Minibinder design against a putative actinomycete hydrolase or acyltransferase

The target is a putative hydrolase or acyltransferase of the alpha/beta superfamily, from Actinomycetes.

Target sequence: MTSRPGPSVESLRLESFGTRHARLLAAARRHGIEPDGMVLPAEGMFTADDGAGIHYLEWPGPADELAMIFLHGGGLHAHTFDVVGNLLRQHARCIALDQRGHGESEWTPGRYGSEHCADDIAAAVDRLGLKRVVVVGHSMGGIGAVEWAARNPPELAGLVIVDVGPELTSSATASINDFITSRPTYAGVEDVESDSLAANLRWGDDGRLGSKYDDSQFHPGATALPMDDEMRALGRRIACPTTILRGERSKVLSDEAAASFAADIDGADWQCISGAGHTIQSSNPRGLADAVLHFLERLR

Starting binder sequence: MLEEIKELDIPDKSRKLLEKFVKELEKQLLEKIEEHDAIDYFEQLSIAEDVFEEIIGDDEDARKGFREFVDKFF

Backbone model:
């Protein structure tokens, strides 16, 4: 069963092109990145194998076969890669998925496991005609990327795992998890004082603004994710070149956990991205892009 | 949410710690959203755990009160 989310605050502002573009330029400036020449991505949809509509962003790239697929973490959306996509589009066709239950993609209660994410990556490769891909998976999207990579698909040229592994530094209690999942809602746009917050909201069935993602996936036991030994076993199956990126200030992945997971994956390395938090694409987009470019050089 | 905390049958000291926790957590989550345009779910959990341990710590009445508050209202 799928469903379409209600309209987002951001989508209701689409006729104001400058608002989206202005936020992209502001993000670039916050990180000391030249904003001139940055573009909004093209948008598209494809149908997953189970019928779910998957929305994606695209920065067209050079006329060669290499593409990159970016996968965001839980509670995020494809636009968290806006700066990184602009930095990398001259090196490859860049595609960022709104994962199921997020952004402009359909919601699929009960079908948010890492195997569903892996199936969506496979569907993207098939539906978009991708021949050679590097997957960049952040956080929960990295878990899905590992699941797909462990299948060793012929199109997979390389894997970049961003700030996730089988051992995470924190394990929230059920009470903290439930508290965070029950995020506040708002009566209307006038009650939302932050443009950044507003960009993450959509209208719910109750007539209130709420999260742009399906909360049902985050309740304990609601989503089957391979952790601990299961994720390590997946890592040992991966044959493609792989690198693990850890944010220096991340409280999610430790140096020890990153090194340990790299050791599970044949030939993988890992590195720490200076000044970055858990969401490296947002906290140090230049650092992420540079690490990816260095990785791409290794594949040549 | 602050009003619901006032209804808990726990010591005033513990109730004040819960109020402080909620306010500080909301502040830190908003700061992250302002800074990065979004905030990852694992990161939200990590921040919440850190703020909880910093503010609530080993106060058992506050810990029990938090569990009761969440169970009752969420």
């Amino acid at each position: 069963m799928t469903s379409r989310p209600g309209p987002s605050v951001e989508s209701l502002r689409l006729e104001s092109f400058g608002t989206r573009h202005a936020r992209l330029l502001a993000a670039a400036r916050r990180h000391g990145i030249e904003p001139d020449g940055m573009v909004l991505p093209a948008e598209g949809m494809f149908t997953a194998d189970d019928g779910a509509g998957i929305h994606y962003l695209e920065w067209p790239g050079p006329a060669d076969e290499l593409a990159m697929i970016f996968l965001h973490g839980g509670g995020l959306h494809a636009h968290t890669f806006d700066v990184v996509g602009n930095l990398l589009r001259q090196h490859a066709r860049c595609i960022a998925l709104d994962q199921r239950g997020h952004g402009e993609s359909e919601w699929t209660p009960g079908r948010y496991g890492s195997e569903h994410c892996a199936d969506d990556i496979a569907a993207a490769v098939d539906r978009l005609g991708l021949k050679r891909v590097v997957v960049v998976g952040h956080s929960m999207g990295g878990i899905g990327a590992v699941e797909w990579a462990a299948r060793n698909p012929p199109e997979l040229a390389g894997l970049v795992i961003v700030d996730v592994g089988p051992e995470l530094t924190s394990s929230a209690t059920a009470s903290i998890n439930d508290f965070i999942t029950s995020r506040p809602t708002y009566a209307g746009v006038e009650d939302v004082e932050s443009d950044s917050l507003a960009a993450n909201l959509r209208w719910g069935d109750d007539g209130r603004l709420g999260s742009k993602y399906d909360d049902s996936q985050f309740h304990p036991g609601a989503t089957a994710l391979p952790m601990d030994d299961e994720m390590r076993a997946l890592g040992r199956r991966i044959a493609c070149p792989t690198t693990i990126l850890r944010g220096e200030r991340s409280k999610v992945l430790s140096d020890e956990a990153a090194a340990s997971f790299a050791a599970d994956i044949d030939g993988a390395d890992w590195q720490c991205i200076s000044g970055a938090g858990h969401t490296i694409q947002s906290s140090n987009p230049r650092g992420l892009a540079d690490a990816v470019l260095h990785f791409l050089e290794r594949l040549r | 949410m602050l009003e619901e905390i006032k209804e808990l049958d726990i010591p005033d000291k513990s109730r004040k710690l819960l109020e402080k926790f909620v306010k500080e957590l909301e502040k830190q989550l908003l700061e992250k959203i302002e800074e990065h345009d979004a905030i990852d779910y694992f990161e939200q959990l990590s921040i919440a755990e850190d703020v909880f341990e910093e503010i609530i710590g080993d106060d058992e009445d506050a810990r029990k009160g938090f569990r009761e508050f969440v169970d009752k209202f969420f």

All structures and outcomes here are computed rather than measured, so real binding may differ.

The first mutant has leucine in place of Glu43, aspartate in place of Glu49 and tyrosine in place of Phe52. Glu43 hydrogen-bonds to target Thr279, while Glu49 and Phe52 both touch target Ile176. Predicted binding is greatly reduced, and the starting sequence remains the working design. The mutant cannot be placed reliably on the target, so no contacts explain the loss.

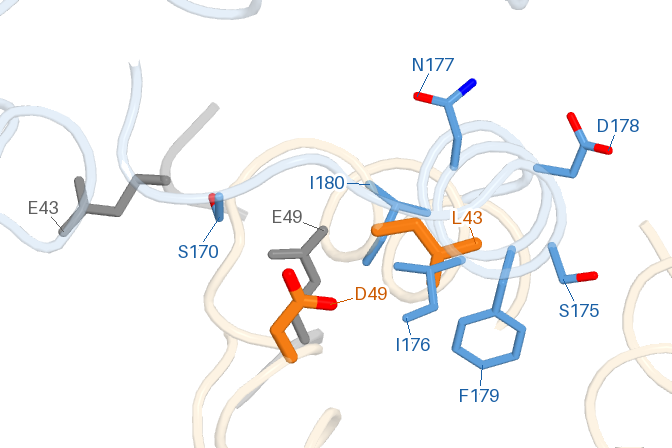
Aspartate in place of Glu49 and leucine in place of Glu43, overlaid on the earlier pose, with old side chains gray, new ones orange and target residues, including Ser175 and Ile176, blue. The close-ups each come from a single predicted structure, whose polar contacts are dashed; a bond that most other predictions lack is treated as absent in the text.

The next mutant puts tyrosine in place of Leu30, leucine in place of Gln44 and glycine in place of Ala48. Leu30 grazes target Ser194, Gln44 and Ala48 rest on target Ile180, and Gln44 hydrogen-bonds to target Arg183. Predicted binding is essentially unchanged, and the edits are dropped. Leu44 keeps the Ile180 contact without the hydrogen bond, suggesting that this bond is dispensable or its loss is offset.

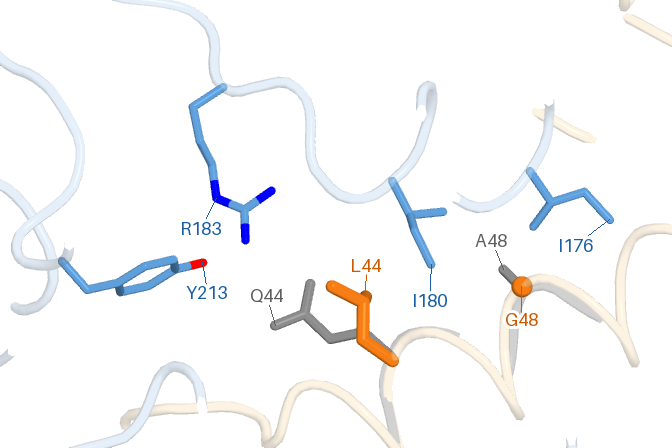
Leucine in place of Gln44 and glycine in place of Ala48, near target Ile176, Ile180 and Arg183.

Histidine in place of Asp40 comes with methionine in place of Phe42 and asparagine in place of Phe66. Asp40 hydrogen-bonds to target Ser139 and His278, Phe42 touches target Leu168 and Val252, and Phe66 covers target Ser175, Ile176 and Phe179. The combination is predicted to destabilize the complex severely, and no dependable pose emerges. Histidine may crowd its site and asparagine may cover a hydrophobic patch poorly, but the effects cannot be separated.

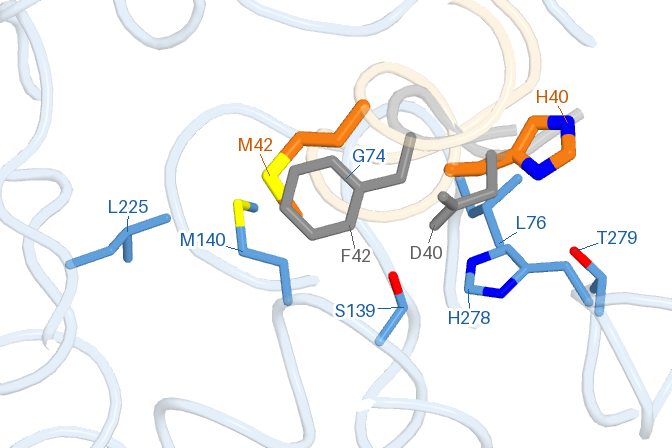
Histidine in place of Asp40 and methionine in place of Phe42, overlaid on the earlier pose near target Ser139 and His278.

Another mutant has phenylalanine in place of Leu25, valine in place of Ala38 and methionine in place of Phe66. Leu25 and Phe66 share target Phe179, and Ala38, in a binder loop, meets target Leu76. Predicted binding is reduced. Phe25 gains target Ile180 and Val38 gains target Thr80, but Met66 loses target Ile176. The lost aromatic packing, or extra bulk in the loop, may outweigh the gains.

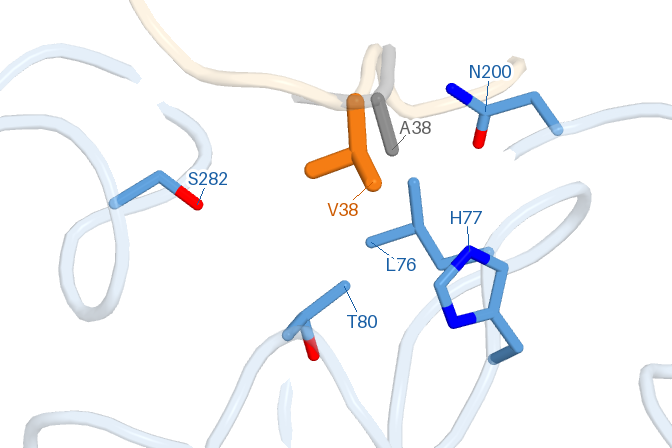
Valine in place of Ala38, beside target Leu76, His77 and Thr80.

Next come glutamine in place of Ile33, leucine in place of Ala48 and tyrosine in place of Val70. Ile33 lies against target Ser196 and Leu197, Ala48 against target Ile180, and Val70 against target Asp178 and Phe179. These edits are predicted to destabilize the complex. Leu48 reaches more of the target, and Gln33 and Tyr70 form hydrogen bonds but give up Leu197 and Phe179, respectively. Polar bonds, which compete with water, may be a poor exchange for that hydrophobic packing.

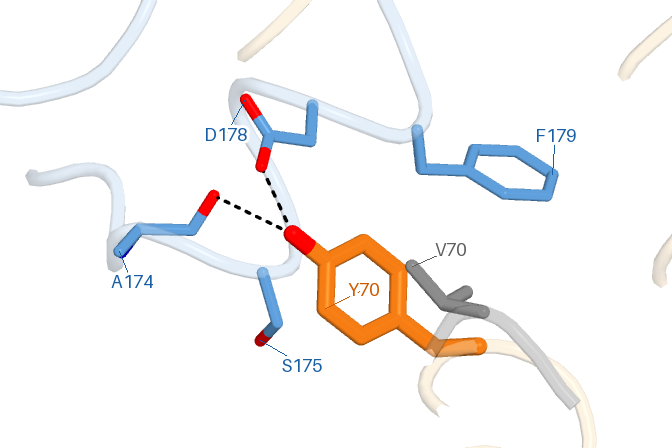
Tyrosine in place of Val70, beside target Ser175, Asp178 and Phe179.

Methionine in place of Leu25 is combined with phenylalanine in place of Leu45 and glutamate in place of Ser46. Leu25 touches target Phe179, Leu45 nestles among target Ala172, Asn177 and Ile180, and Ser46 skims target Lys251. Predicted binding is reduced. Met25 keeps its contact and Glu46 bonds to the Lys251 backbone, while Phe45 trades Ile180 for target Ile176. A rigid ring may fit this spot less well than leucine.

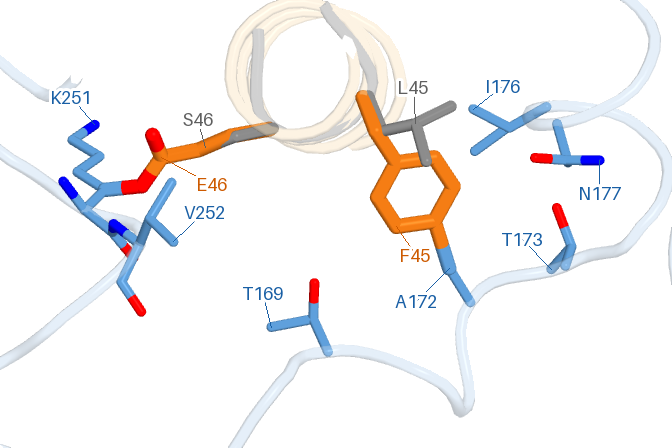
Phenylalanine in place of Leu45 and glutamate in place of Ser46, near target Ala172, Ile176 and Lys251.

The following mutant carries serine in place of Ala38, phenylalanine in place of Tyr41 and glutamine in place of Phe74. Ala38 meets target Leu76, and the binder's terminal Phe74 meets target Ser182. Tyr41 sits against target Gly74, Ile180 and Phe218 and hydrogen-bonds to target Asn177 and Thr181. Predicted binding is about the same, so the working design stands. Ser38 and Gln74 make little contact, while Phe41 keeps the ring packing and a backbone hydrogen bond to Gly74. The tyrosine hydroxyl therefore seems unnecessary.

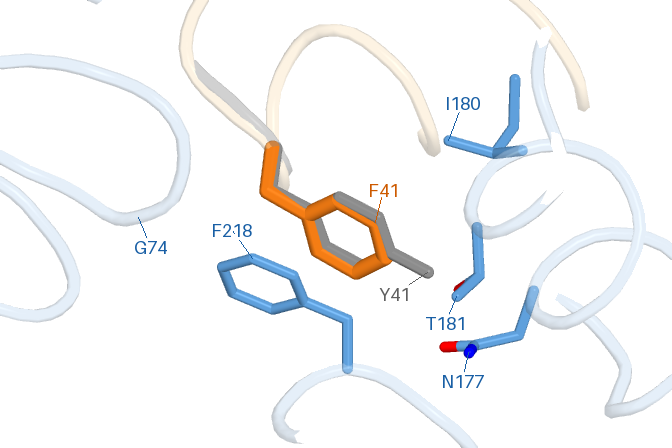
Phenylalanine in place of Tyr41, among target Gly74, Asn177, Ile180, Thr181 and Phe218.

Isoleucine in place of Leu29 is tried with proline in place of Ala38 and arginine in place of Glu49. Leu29 only brushes the target, Ala38 touches target Leu76, and Glu49 lies along target Ser171, Ala172 and Ile176. The set leaves predicted binding roughly unchanged and is not kept. Pro38 engages target Thr279 and Ser282, and Arg49 bonds to the backbone of target Thr169. Binder His36 and Asp37 lose contacts, however, so gains and losses may cancel.

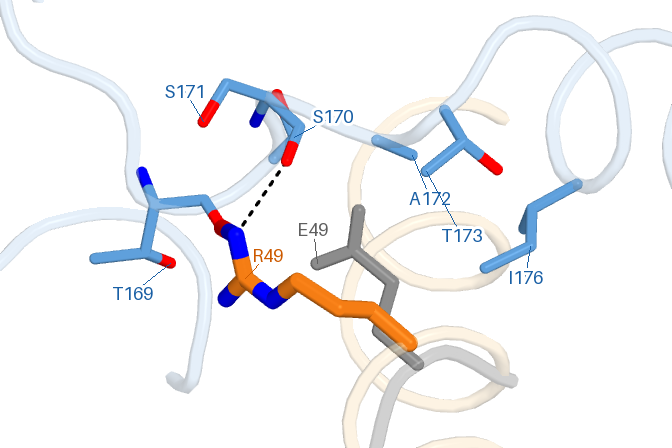
Arginine in place of Glu49, near target Thr169, Ser171 and Ala172.

The next edits are phenylalanine in place of Ile33, alanine in place of Glu34 and isoleucine in place of Phe52. Ile33 contacts target Ser196 and Leu197, Glu34 hydrogen-bonds to target Ser194, and Phe52 leans on target Ile176. Together they are predicted to destabilize the complex. Phe33 moves to target Arg183, and Ala34 and Ile52 hardly reach the target. Any of the abandoned contacts could account for the loss.

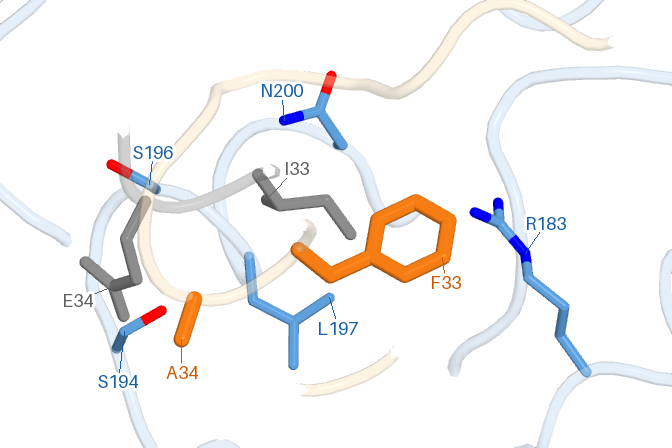
Phenylalanine in place of Ile33 and alanine in place of Glu34, near target Arg183, Ser194 and Leu197.

Phenylalanine in place of Tyr41 returns, with glutamine in place of Glu49 and lysine in place of Asp71. Tyr41 bonds to target Asn177 and Thr181, Glu49 touches target Ser171, Ala172 and Ile176, and Asp71 has no lasting contact. Predicted binding is improved, and all three edits enter the working design. Phe41 retains its packing, Gln49 adds a hydrogen bond to the backbone of target Thr173, and Lys71 stays off the interface. Since Phe41 also appears in a mutant with no net change, the glutamine bond or the binder's less negative charge may be what helps.

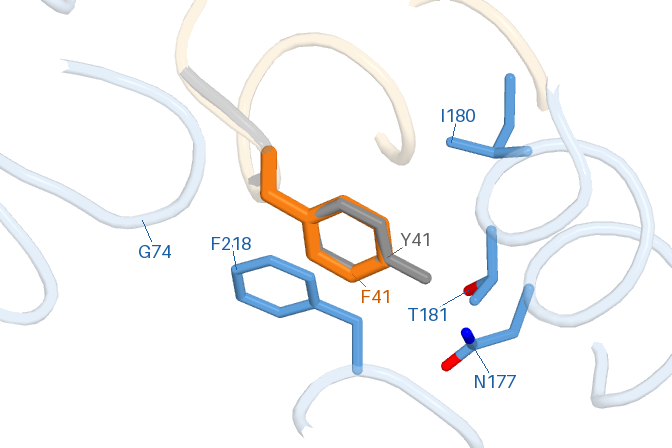
Phenylalanine in place of Tyr41, with target Asn177, Ile180, Thr181 and Phe218.

On this background come threonine in place of Glu34, serine in place of Asp40 and valine in place of Gln49. All three old residues hydrogen-bond to the target: Glu34 to Ser194, Asp40 to Ser139 and His278, and Gln49 to Thr173. Predicted binding is sharply reduced. The binder shifts, and of those bonds only the one to His278 survives, now made by Ser40. Removing several polar anchors at once probably lets the pose slip.

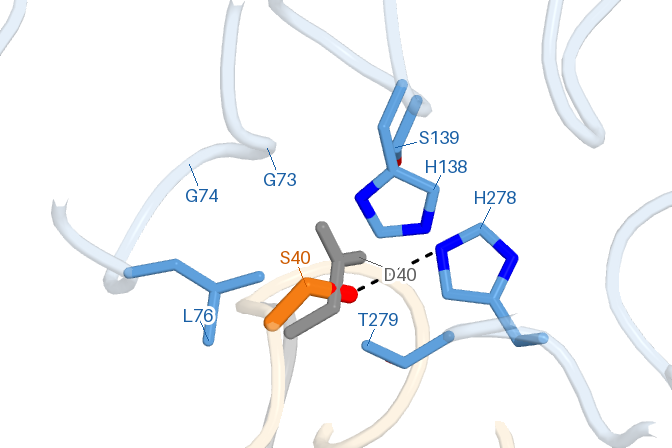
Serine in place of Asp40, near target Leu76, Ser139 and His278.

Another mutant has asparagine in place of His36, histidine in place of Asp40 and leucine in place of Phe42. His36 rests on target Ser282 and Ser283, Asp40 fits among target Leu76, His138 and His278, and Phe42 contacts target Met140, Ile143, Leu168 and Val252. The edits are predicted to destabilize the complex greatly, leaving its arrangement uncertain. Both mutants with His40 behave this way, which suggests too little room for a ring there, although neither isolates the edit.

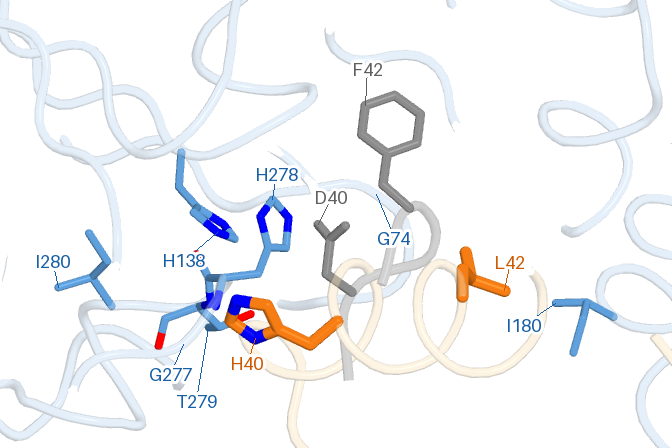
Histidine in place of Asp40 and leucine in place of Phe42, overlaid on the earlier pose near target His138 and His278.

Serine in place of Asp40 is now joined by glutamate in place of Arg67 and leucine in place of Phe73. Asp40 bonds to target Ser139 and His278, Arg67 grazes target Ser175, and Phe73 has no consistent partner. Predicted binding is improved, and this mutant becomes the working design. Ser40 touches target Leu76 without either bond, and Leu73 reaches target Ser182. Binder Phe41 gains packing with target Asn177 and Thr181, and binder Glu43 bonds to the backbone of target Thr279. Serine may avoid the cost of burying a charge, though its earlier showing means any benefit depends on the accompanying edits.

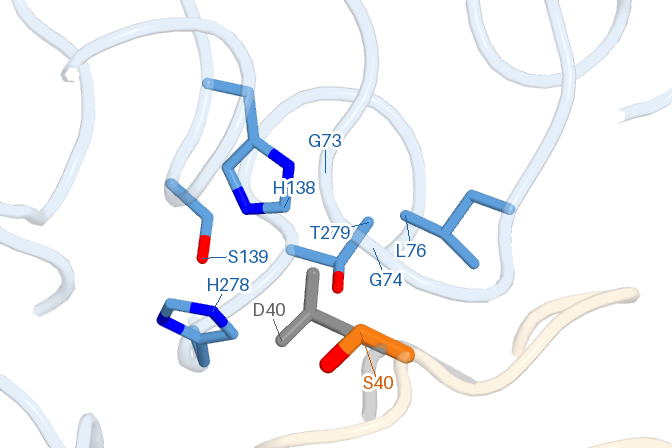
Serine in place of Asp40, with target Leu76, His138, Ser139, His278 and Thr279.

Next are methionine in place of Phe42, leucine in place of Phe69 and glutamine in place of Phe74. In the working design, Phe42 touches target Leu168 and His278, Phe69 touches target Phe179, and Phe74 touches target Asp178, Ser182 and His219. The edits are predicted to stabilize the complex and are carried forward. Met42 settles on target Val252, Leu69 largely withdraws, and Gln74 hydrogen-bonds to Asp178. Methionine's flexibility or the new bond may help, but both residues also occur in earlier mutants that bring no gain.

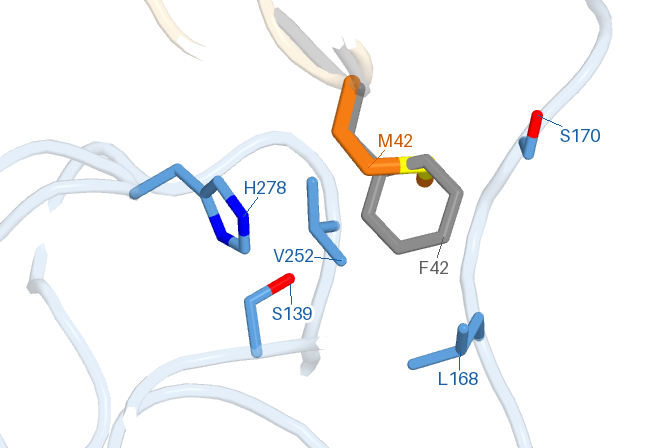
Methionine in place of Phe42, near target Leu168, Val252 and His278.

Proline in place of Leu45 comes with glutamine in place of Phe52 and alanine in place of Glu67. Leu45 contacts target Ala172, Ile176, Asn177 and Ile180, Phe52 shares Ile176, and Glu67 now hydrogen-bonds to target Ser175. Predicted binding is greatly reduced. All three new residues make only glancing contact. The likely cause is lost hydrophobic packing, perhaps compounded by proline, which cannot donate a backbone hydrogen bond within the binder's third helix.

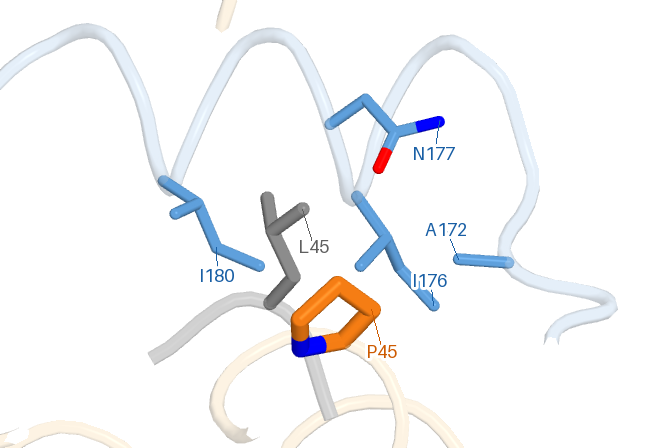
Proline in place of Leu45, facing target Ala172, Ile176, Asn177 and Ile180.

The following mutant has leucine in place of Ala38, methionine in place of Ala48 and histidine in place of Gln74. Ala38 lightly touches target Leu76, His77, Thr80 and Asn200, Ala48 sits on target Ile176 and Ile180, and Gln74 bonds to target Asp178. This set is predicted to destabilize the complex strongly. Each new residue gains contacts, yet binder Met1, Phe41 and Gln49 lose target Pro184, Asn177 and Ala172, respectively. Larger side chains at the two alanine sites may prop the surfaces apart.

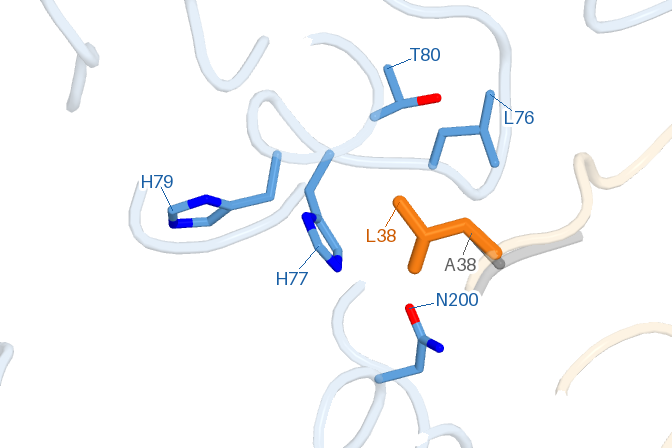
Leucine in place of Ala38, among target Leu76, His77, Thr80 and Asn200.

Tyrosine in place of Phe41 is combined with threonine in place of Glu67 and asparagine in place of Leu69. Phe41 lies among target Asn177, Ile180, Thr181 and Phe218, Glu67 bonds to target Ser175, and Leu69 skims target Phe179. Predicted binding is reduced. Tyr41 regains its bonds to Asn177 and Thr181, and Thr67 keeps the Ser175 bond. Asn69 leaves the interface, while binder Phe66 loses Phe179 and binder Val70 loses target Asp178. A polar residue at 69 may loosen the fourth helix's packing, and the restored hydroxyl does not compensate.

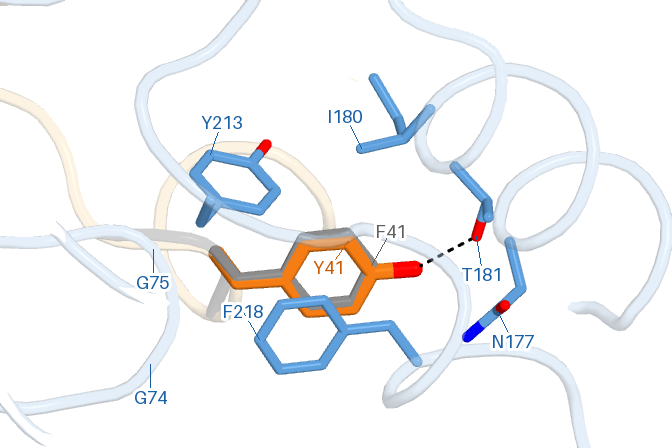
Tyrosine in place of Phe41, with target Gly74, Asn177, Thr181 and Phe218.

The best design overall is the working design carrying Ser40, Phe41, Met42, Gln49, Glu67, Leu69, Lys71, Leu73 and Gln74. Its predicted binding is greatly improved over the start, and its interface is modelled with confidence.

Final binder sequence: MLEEIKELDIPDKSRKLLEKFVKELEKQLLEKIEEHDAISFMEQLSIAQDVFEEIIGDDEDARKGFEELVKKLQ

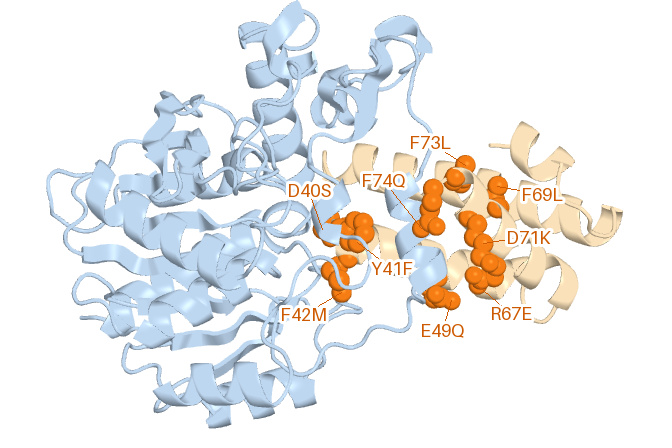
The whole final complex, with the target pale blue, the binder pale orange and side chains that differ from the start as orange spheres.

The predictions favor a binder that covers target Ile176, Phe179 and Ile180 with well-fitted hydrophobic side chains: leucine at binder positions 25 and 45, phenylalanine at 52 and 66, valine at 70 and a small residue at 48. Binder position 41 supplies an aromatic ring against target Phe218 and a backbone bond to target Gly74, with no need for a hydroxyl. Around it, the favored binder residues are isoleucine at 33, a compact residue at 38, serine at 40 and methionine at 42. Polar links complete the interface, with binder Glu34, Glu43, Gln49, Glu67 and Gln74 bonding to target Ser194, Thr279, Thr173, Ser175 and Asp178, respectively. Binder Asp37 pairs with target Arg23 and Arg30, and binder Asp50 with target Lys251, though no edit tests these salt bridges.

The predictions disfavor histidine at binder position 40, bulky residues at 38 and 48, proline or phenylalanine at 45, short side chains at 34 and 49, and replacement of Ile33, Phe52 or Phe66. Because every mutant combines edits, these preferences are inferences. Across them, preserving the fit of the whole surface appears to matter more than adding contacts at any one position.